Reading a nanobody against a DUF6894 domain, one replacement at a time

Target, a DUF6894 domain-containing protein from Microvirga: MRCFFYLVNDQETILDDTGVEVADLETATVQARKAIAELRQDDEDALENWSGWRLDIVCPEGSLLHSLNLVATLH

Starting nanobody, numbered straight along the chain: QVQLQESGGGLVQPGGSLRLSCAASGLSSRILRMGWFRQAPGKEREFVAMIRFFFGITDYADSVKGRFTISRDNGKNTVYLQMDSLKPEDTAVYYCAASRGWSGYGRRESDYASWGQGTQVTVSS

A model of the two together, with the target as the first chain:
Amino acid sequence: MRCFFYLVNDQETILDDTGVEVADLETATVQARKAIAELRQDDEDALENWSGWRLDIVCPEGSLLHSLNLVATLH
Amino acid sequence: QVQLQESGGGLVQPGGSLRLSCAASGLSSRILRMGWFRQAPGKEREFVAMIRFFFGITDYADSVKGRFTISRDNGKNTVYLQMDSLKPEDTAVYYCAASRGWSGYGRRESDYASWGQGTQVTVSS
Repeated sequence: MRCFFYLVNDQETILDDTGVEVADLETATVQARKAIAELRQDDEDALENWSGWRLDIVCPEGSLLHSLNLVATLH
Repeated sequence: QVQLQESGGGLVQPGGSLRLSCAASGLSSRILRMGWFRQAPGKEREFVAMIRFFFGITDYADSVKGRFTISRDNGKNTVYLQMDSLKPEDTAVYYCAASRGWSGYGRRESDYASWGQGTQVTVSS
């Protein structure tokens, strides 16, 4: 299935014009969590820089499949 | 404002290898895509390779597929272009580019907001 990954906060939306082909939503979510963790792990200021942002996983028809808060996604 | 600095250019024999680096500084914390373009003498600047942050999606010009590899340091705003099996036609000034979004497909100059000064790569006997 093709999924699109938008970055969204109160002020702006960064659209994904290309998308990613994944086996299913569970796979897309696992990979999204990994990408967010890498972003926070390698940037001391990531919590400040991405505060208030979420990652929205969207289908080709425009429906929201899942949403992850960038700051709160890590345990 | 994002500042991009290329390095690693030089003179190499045909069949040789080089590794270019591009480091981003300044307001670089939300760069989401970086790419490489090149301009040979007397030609227009052309797309070489692109890497999109998150999932590490890459794309390459047909002329370099299988010979060049774009990669990124994990979580850093530094990208590399590993150039193997270099040919004389790869001789050009190589430019790094960056954008804070994924608008477009990343193959056009207009898809990028920030540009480096360029590094010379020369492939000659």

The structures here, and the verdicts on whether a replacement strengthens, weakens or preserves binding, are all computed; nothing was measured.

1. The first design carries W102A and G104H, both in CDR3 of the nanobody. The template, here the starting nanobody, has no reliable modelled pose, so nobody can say what W102 or G104 touches. Does this design bind the target more tightly or more loosely than the template?

Prediction: more loosely. The template stays as it is. Alanine is far smaller than tryptophan and histidine far bulkier than glycine, but the new design has no dependable pose either, so the contacts offer no explanation.

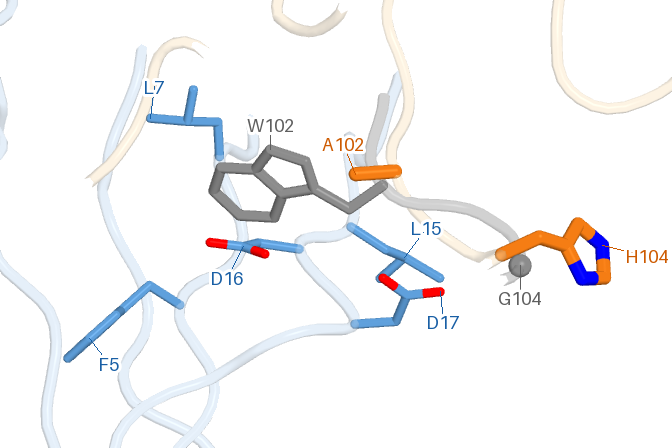
Close-up of W102A and G104H, with the nanobody's old side chains in gray, the new ones in orange, and target residues F5, L7, L15, D16 and D17 in blue. These views use one predicted model apiece and draw its polar contacts as dashes; some don't hold up in repeat predictions, and the text doesn't count them.

2. Next come L32P in CDR1 and Y105F in CDR3, again on the starting nanobody. What L32 and Y105 touch is still unknown. Is this design a stronger binder?

Prediction: no, a weaker one. The template is unchanged. With no trustworthy pose before or after, the model gives no reason, and the two replacements can't be told apart.

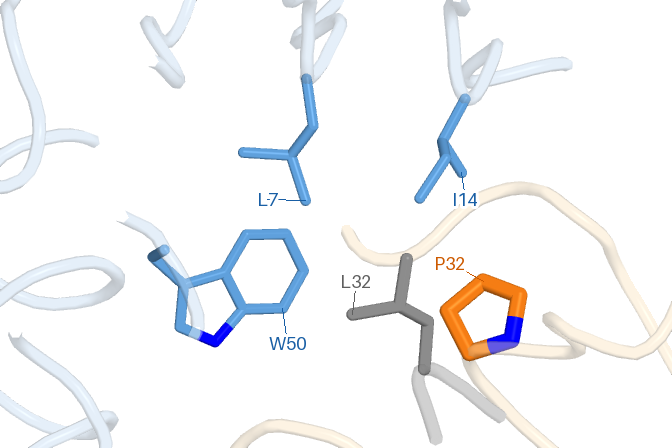
Close-up of L32P, with target residues L7, I14 and W50.

3. This design pairs F55P in CDR2 with W102L in CDR3. Both old residues are large aromatics whose contacts remain unresolved. Is the pair a favourable change for binding the target?

Prediction: yes, favourable. Both replacements join the template. A usable pose now appears, in which P55 sits against the target's F5, Q31 and A32, and L102 rests on D16. Smaller side chains may fit this surface better, though the pair doesn't show which one matters.

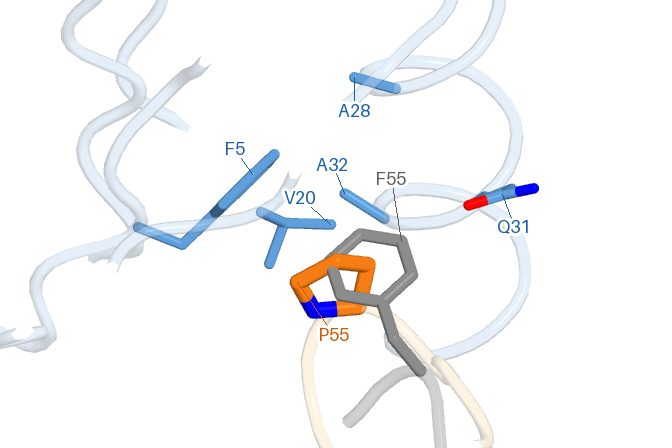
Close-up of F55P, with target residues F5, V20, A28, Q31 and A32.

4. G104R stands alone. In the template, G104 in CDR3 makes only slight contact with the target's D17 and T18. Is the interaction with the target likely to be reinforced by an arginine here?

Prediction: no, it is likely to be badly undermined. G104 stays. The dependable pose disappears. Arginine's positive charge might seem welcome beside D17, so its bulk is the likelier problem.

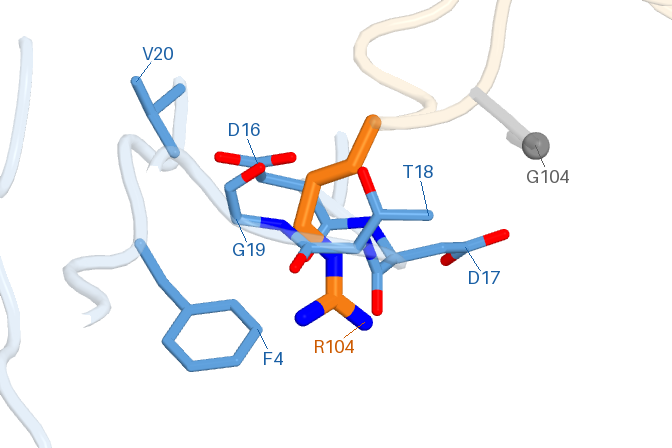
Close-up of G104R, the variant laid onto the template's pose, with target residues F4, D16, D17, T18, G19 and V20.

5. Two replacements arrive together: S29H in CDR1 and F54Y in CDR2. S29 only grazes the target's N49, while F54 lies against A35, I36, L39, W50, L55 and L70. Does the pair help or hurt?

Prediction: it helps, and both are kept. H29 now rests firmly on N49. Y54 touches A35, E38, L39 and D42, and hydrogen-bonds to D42. Elsewhere, R72 forms a salt bridge with D42, and the backbones of L102 and D17 hydrogen-bond, while R30, L32 and R52 each lose a contact. Tyrosine's polar hydroxyl probably suits a spot next to an acid, but S29H may share the credit.

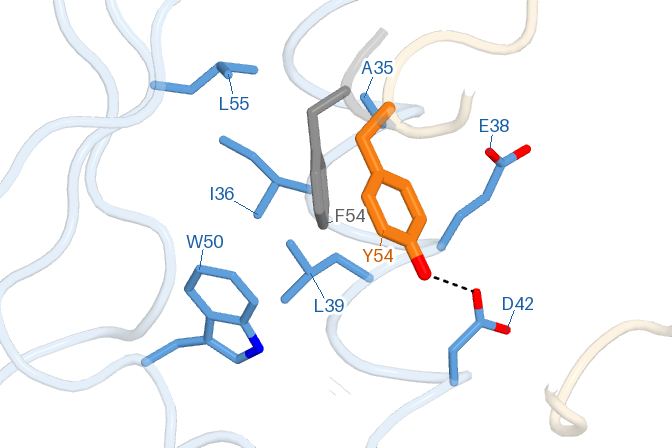
Close-up of F54Y, with target residues A35, I36, E38, L39, D42, W50 and L55.

6. The next design has I57P in CDR2 and S103F in CDR3. I57 lies against the target's V20; S103 brushes L15 and D17. Is this design expected to have a higher affinity for the target?

Prediction: no; a large decrease is expected. The template keeps I57 and S103. The confident pose is gone, so there are no new contacts to read, and nothing separates the two replacements.

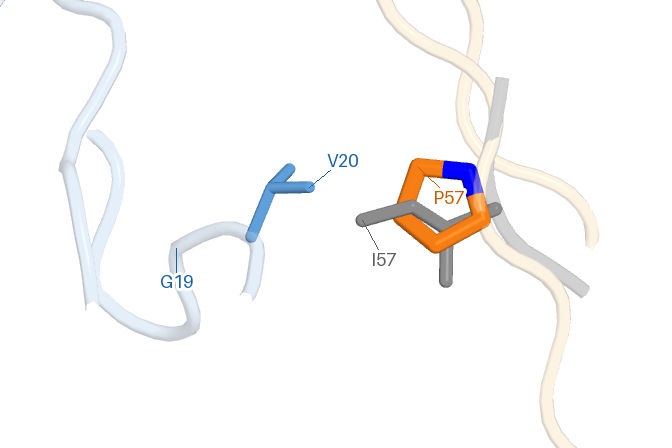
Close-up of I57P, with target residues G19 and V20.

7. Here L32K in CDR1 joins L102F in CDR3. L32 nestles against the target's greasy L7 and I14, and L102 shares a backbone-to-backbone hydrogen bond with D17. Does this design bind more tightly or more loosely than the template?

Prediction: much more loosely. Both leucines stay. K32 only skims I14 and W50, and F102 only skims I14. R30 loses its salt bridge with E12 and its contact with W53, and Y54 lets go of A35. A charged lysine is probably a poor match for the nonpolar L7 and I14, though L102F came along too.

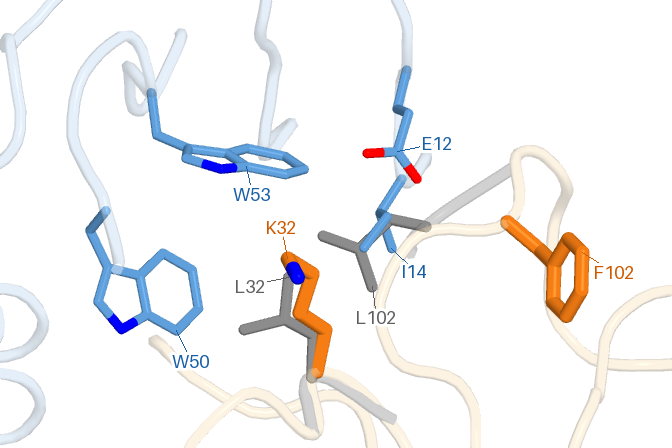
Close-up of L32K and L102F, the template laid onto the new pose, with target residues E12, I14, W50 and W53.

8. R52K in CDR2 comes with G104P in CDR3. R52 forms a salt bridge with the target's D16, and the backbone of G104 hydrogen-bonds to D17. Is this design a stronger binder?

Prediction: no, a far weaker one. R52 and G104 remain. No reliable pose survives. Lysine keeps the positive charge, so lost charge can't be the explanation; the pair leaves the cause open.

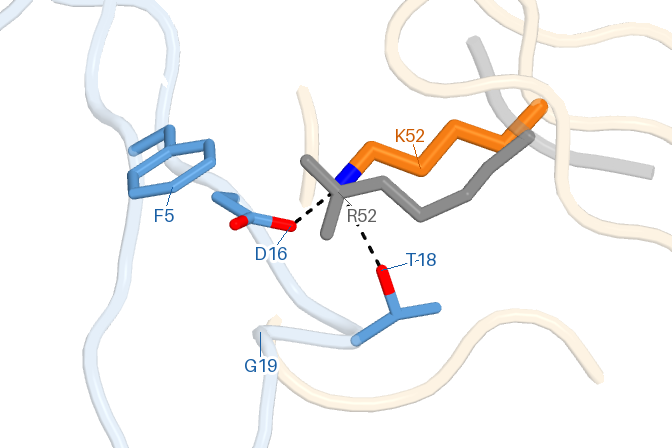
Close-up of R52K, with target residues F5, D16, T18 and G19.

9. M34R in CDR1 is paired with S103R in CDR3. M34 has no steady contact with the target, and S103 just brushes L15 and D17. Is this a favourable change for binding?

Prediction: yes, favourable, and both arginines enter the template. Yet R34 still has no steady contact, and R103 brushes the same two residues as before. The contacts don't explain the gain.

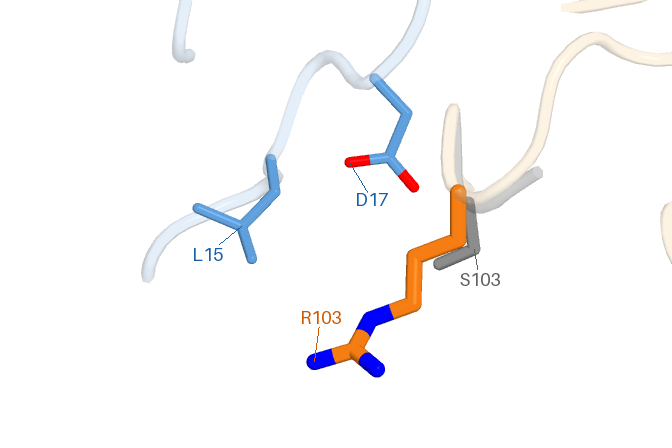
Close-up of S103R, with target residues L15 and D17.

10. L32I in CDR1 meets R52P in CDR2. L32 sits against the target's L7 and I14; R52 holds its salt bridge with D16. Is the interaction likely to be reinforced?

Prediction: no, it is likely to be severely undermined. Both old residues stay. The pose is no longer dependable. Proline has no charge to pair with D16, which may account for part of the loss, but L32I can't be cleared.

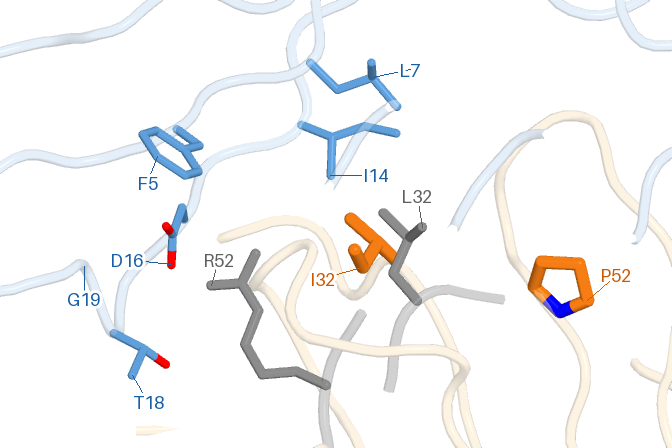
Close-up of L32I and R52P, with target residues F5, L7, I14, D16, T18 and G19.

11. Two CDR2 neighbours change at once: Y54R and P55N. Y54 lies against the target's A35, E38 and L39 and hydrogen-bonds to D42, while P55 rests on F5 and A35. Does the pair help or hurt?

Prediction: it hurts, and badly. Y54 and P55 stay. The confident pose vanishes. Polar asparagine is probably a poor partner for the nonpolar F5 and A35, although the model can't say how much Y54R contributes.

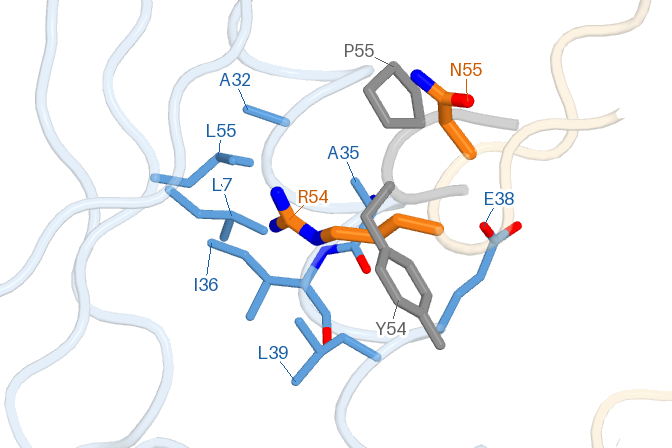
Close-up of Y54R and P55N, the variant laid onto the template's pose, with target residues L7, A32, A35, I36, E38, L39 and L55.

12. G101L and L102F sit side by side in CDR3. G101 barely meets the target's I14, and L102 lightly touches I14, L15, D16 and D17. Is an increase in affinity expected?

Prediction: no; a decrease is expected. The template is unchanged. L101 grazes I14 and L15, and F102 grazes T13, L15 and D17. R52 gains packing on D16 and R100 a salt bridge with E12, but R30 leaves W50 and L32 leaves L7. The added bulk seems to buy no firm contact at either position.

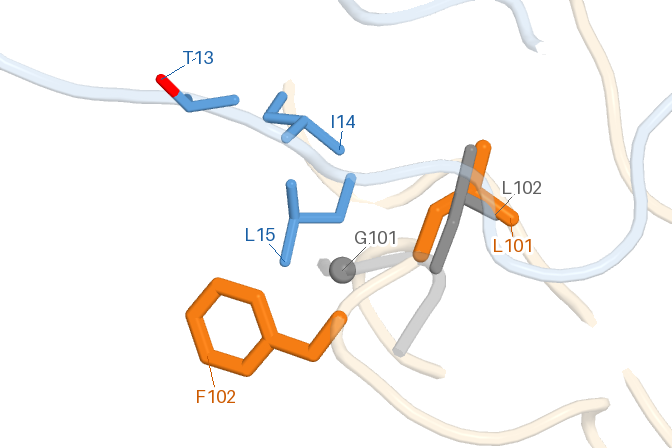
Close-up of G101L and L102F, the template laid onto the new pose, with target residues T13, I14 and L15.

13. I57A is tested alone. I57 in CDR2 lies against the target's T18 and V20. Does the alanine design bind more tightly or more loosely than the template?

Prediction: more tightly, so A57 is carried forward. It keeps V20 but gives up T18. Around it, R33 gains a hydrogen bond to T18, the side chain of R52 gains one to the backbone of G19, and R30 reaches I14, at the cost of R30's contact with W50 and L32's with I14. The smaller side chain may leave room for the arginines.

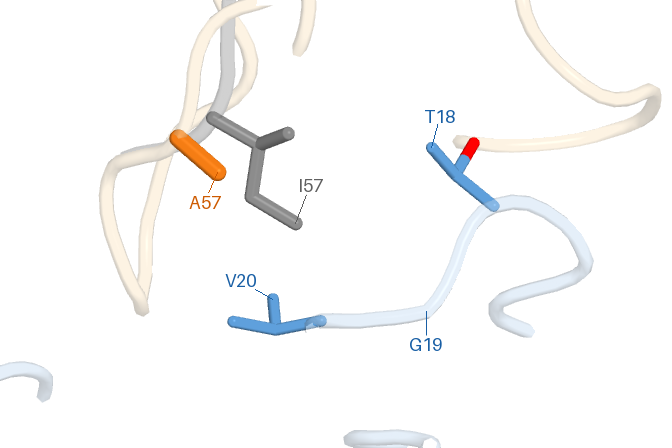
Close-up of I57A, with target residues T18, G19 and V20.

14. R52I and Y54S both fall in CDR2. R52 has its salt bridge with the target's D16, its hydrogen bond to the backbone of G19 and packing on V20. Y54 covers E38, L39 and D42 and hydrogen-bonds to D42. Is this design a stronger binder?

Prediction: no, a far weaker one. R52 and Y54 stay. No confident pose remains. Uncharged isoleucine can't form the salt bridge with D16, a likely part of the loss, with Y54S changed at the same time.

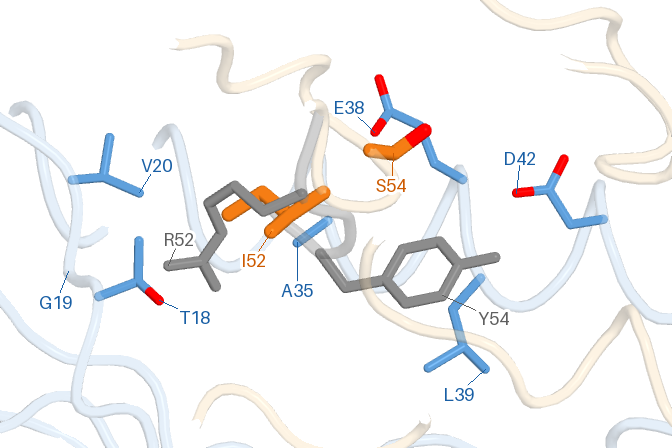
Close-up of R52I and Y54S, the variant laid onto the template's pose, with target residues T18, G19, V20, A35, E38, L39 and D42.

15. R30I in CDR1 accompanies R103N in CDR3. R30 forms a salt bridge with the target's E12 and lies against I14 and W53; R103 brushes L15 and D17. Is the pair a favourable change?

Prediction: no, strongly unfavourable. Both arginines stay. The nanobody settles into a different pose, with I30 against L55 and the backbone of N103 hydrogen-bonded to that of D42. Isoleucine has no charge to offer E12, which may be part of the reason.

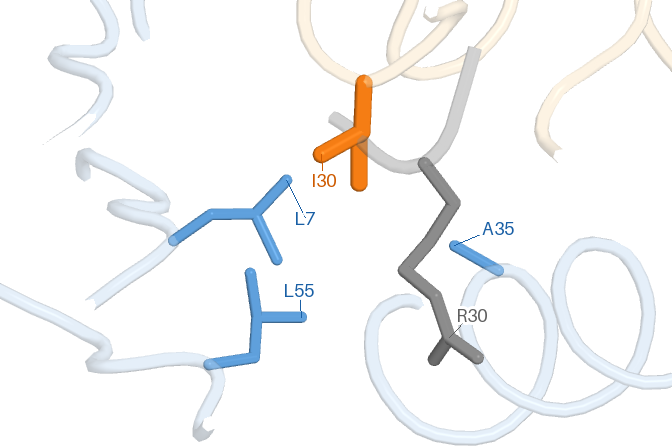
Close-up of R30I, the template laid onto the new pose, with target residues L7, A35 and L55.

16. R30H is tested alone. R30 still has its salt bridge with the target's E12 and its contacts with I14 and W53. Is the interaction likely to be reinforced by histidine?

Prediction: no, it is likely to be badly undermined, and R30 stays. H30 lies against I14, W50 and W53, but the salt bridge is gone, and A57 loses V20. Histidine is mostly uncharged at neutral pH, so it probably can't replace arginine opposite E12.

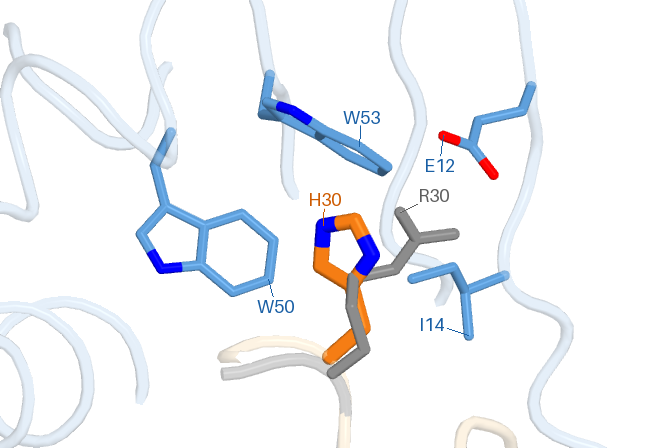
Close-up of R30H, with target residues E12, I14, W50 and W53.

The best design overall is the template as it stood after I57A. It carries S29H, M34R, F54Y, F55P, I57A, W102L and S103R, and is predicted to bind far more strongly than the starting nanobody.

Final nanobody: QVQLQESGGGLVQPGGSLRLSCAASGLSHRILRRGWFRQAPGKEREFVAMIRFYPGATDYADSVKGRFTISRDNGKNTVYLQMDSLKPEDTAVYYCAASRGLRGYGRRESDYASWGQGTQVTVSS

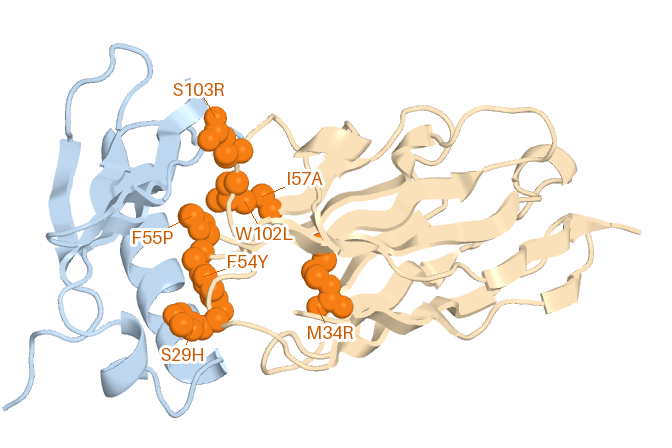
The whole final complex, target in pale blue and nanobody in pale orange, with the side chains that differ from the start as orange spheres.

What does this target want from a binder? The predictions favor arginines facing its acidic residues. R30 opposite E12 has the clearest support, since histidine alone costs a great deal. R52, which reaches D16 and G19, also looks hard to replace: lysine, proline and isoleucine all do far worse, though always with a second replacement.

At 54 they favor tyrosine, which covers E38 and L39 and hydrogen-bonds to D42. At 55, proline suits the patch around F5, V20, Q31 and A35. At 57, a small alanine is better than isoleucine, a result that stands on its own. Leucine is the safest choice at 32, against L7, and at 102, beside D16 and D17; every substitute for these two leucines loses, but always in company.

Glycine should stay at 104, where its backbone hydrogen-bonds to D17 and T18: arginine alone is very costly, and histidine and proline lose in pairs. H29, R34 and R103 arrived in winning pairs, so their individual worth is unsettled. The things to avoid are bulk at 104, loss of the charge at 30, and polar or charged side chains where the nanobody meets the target's greasy residues at 32 and 55, with less certainty for those last two.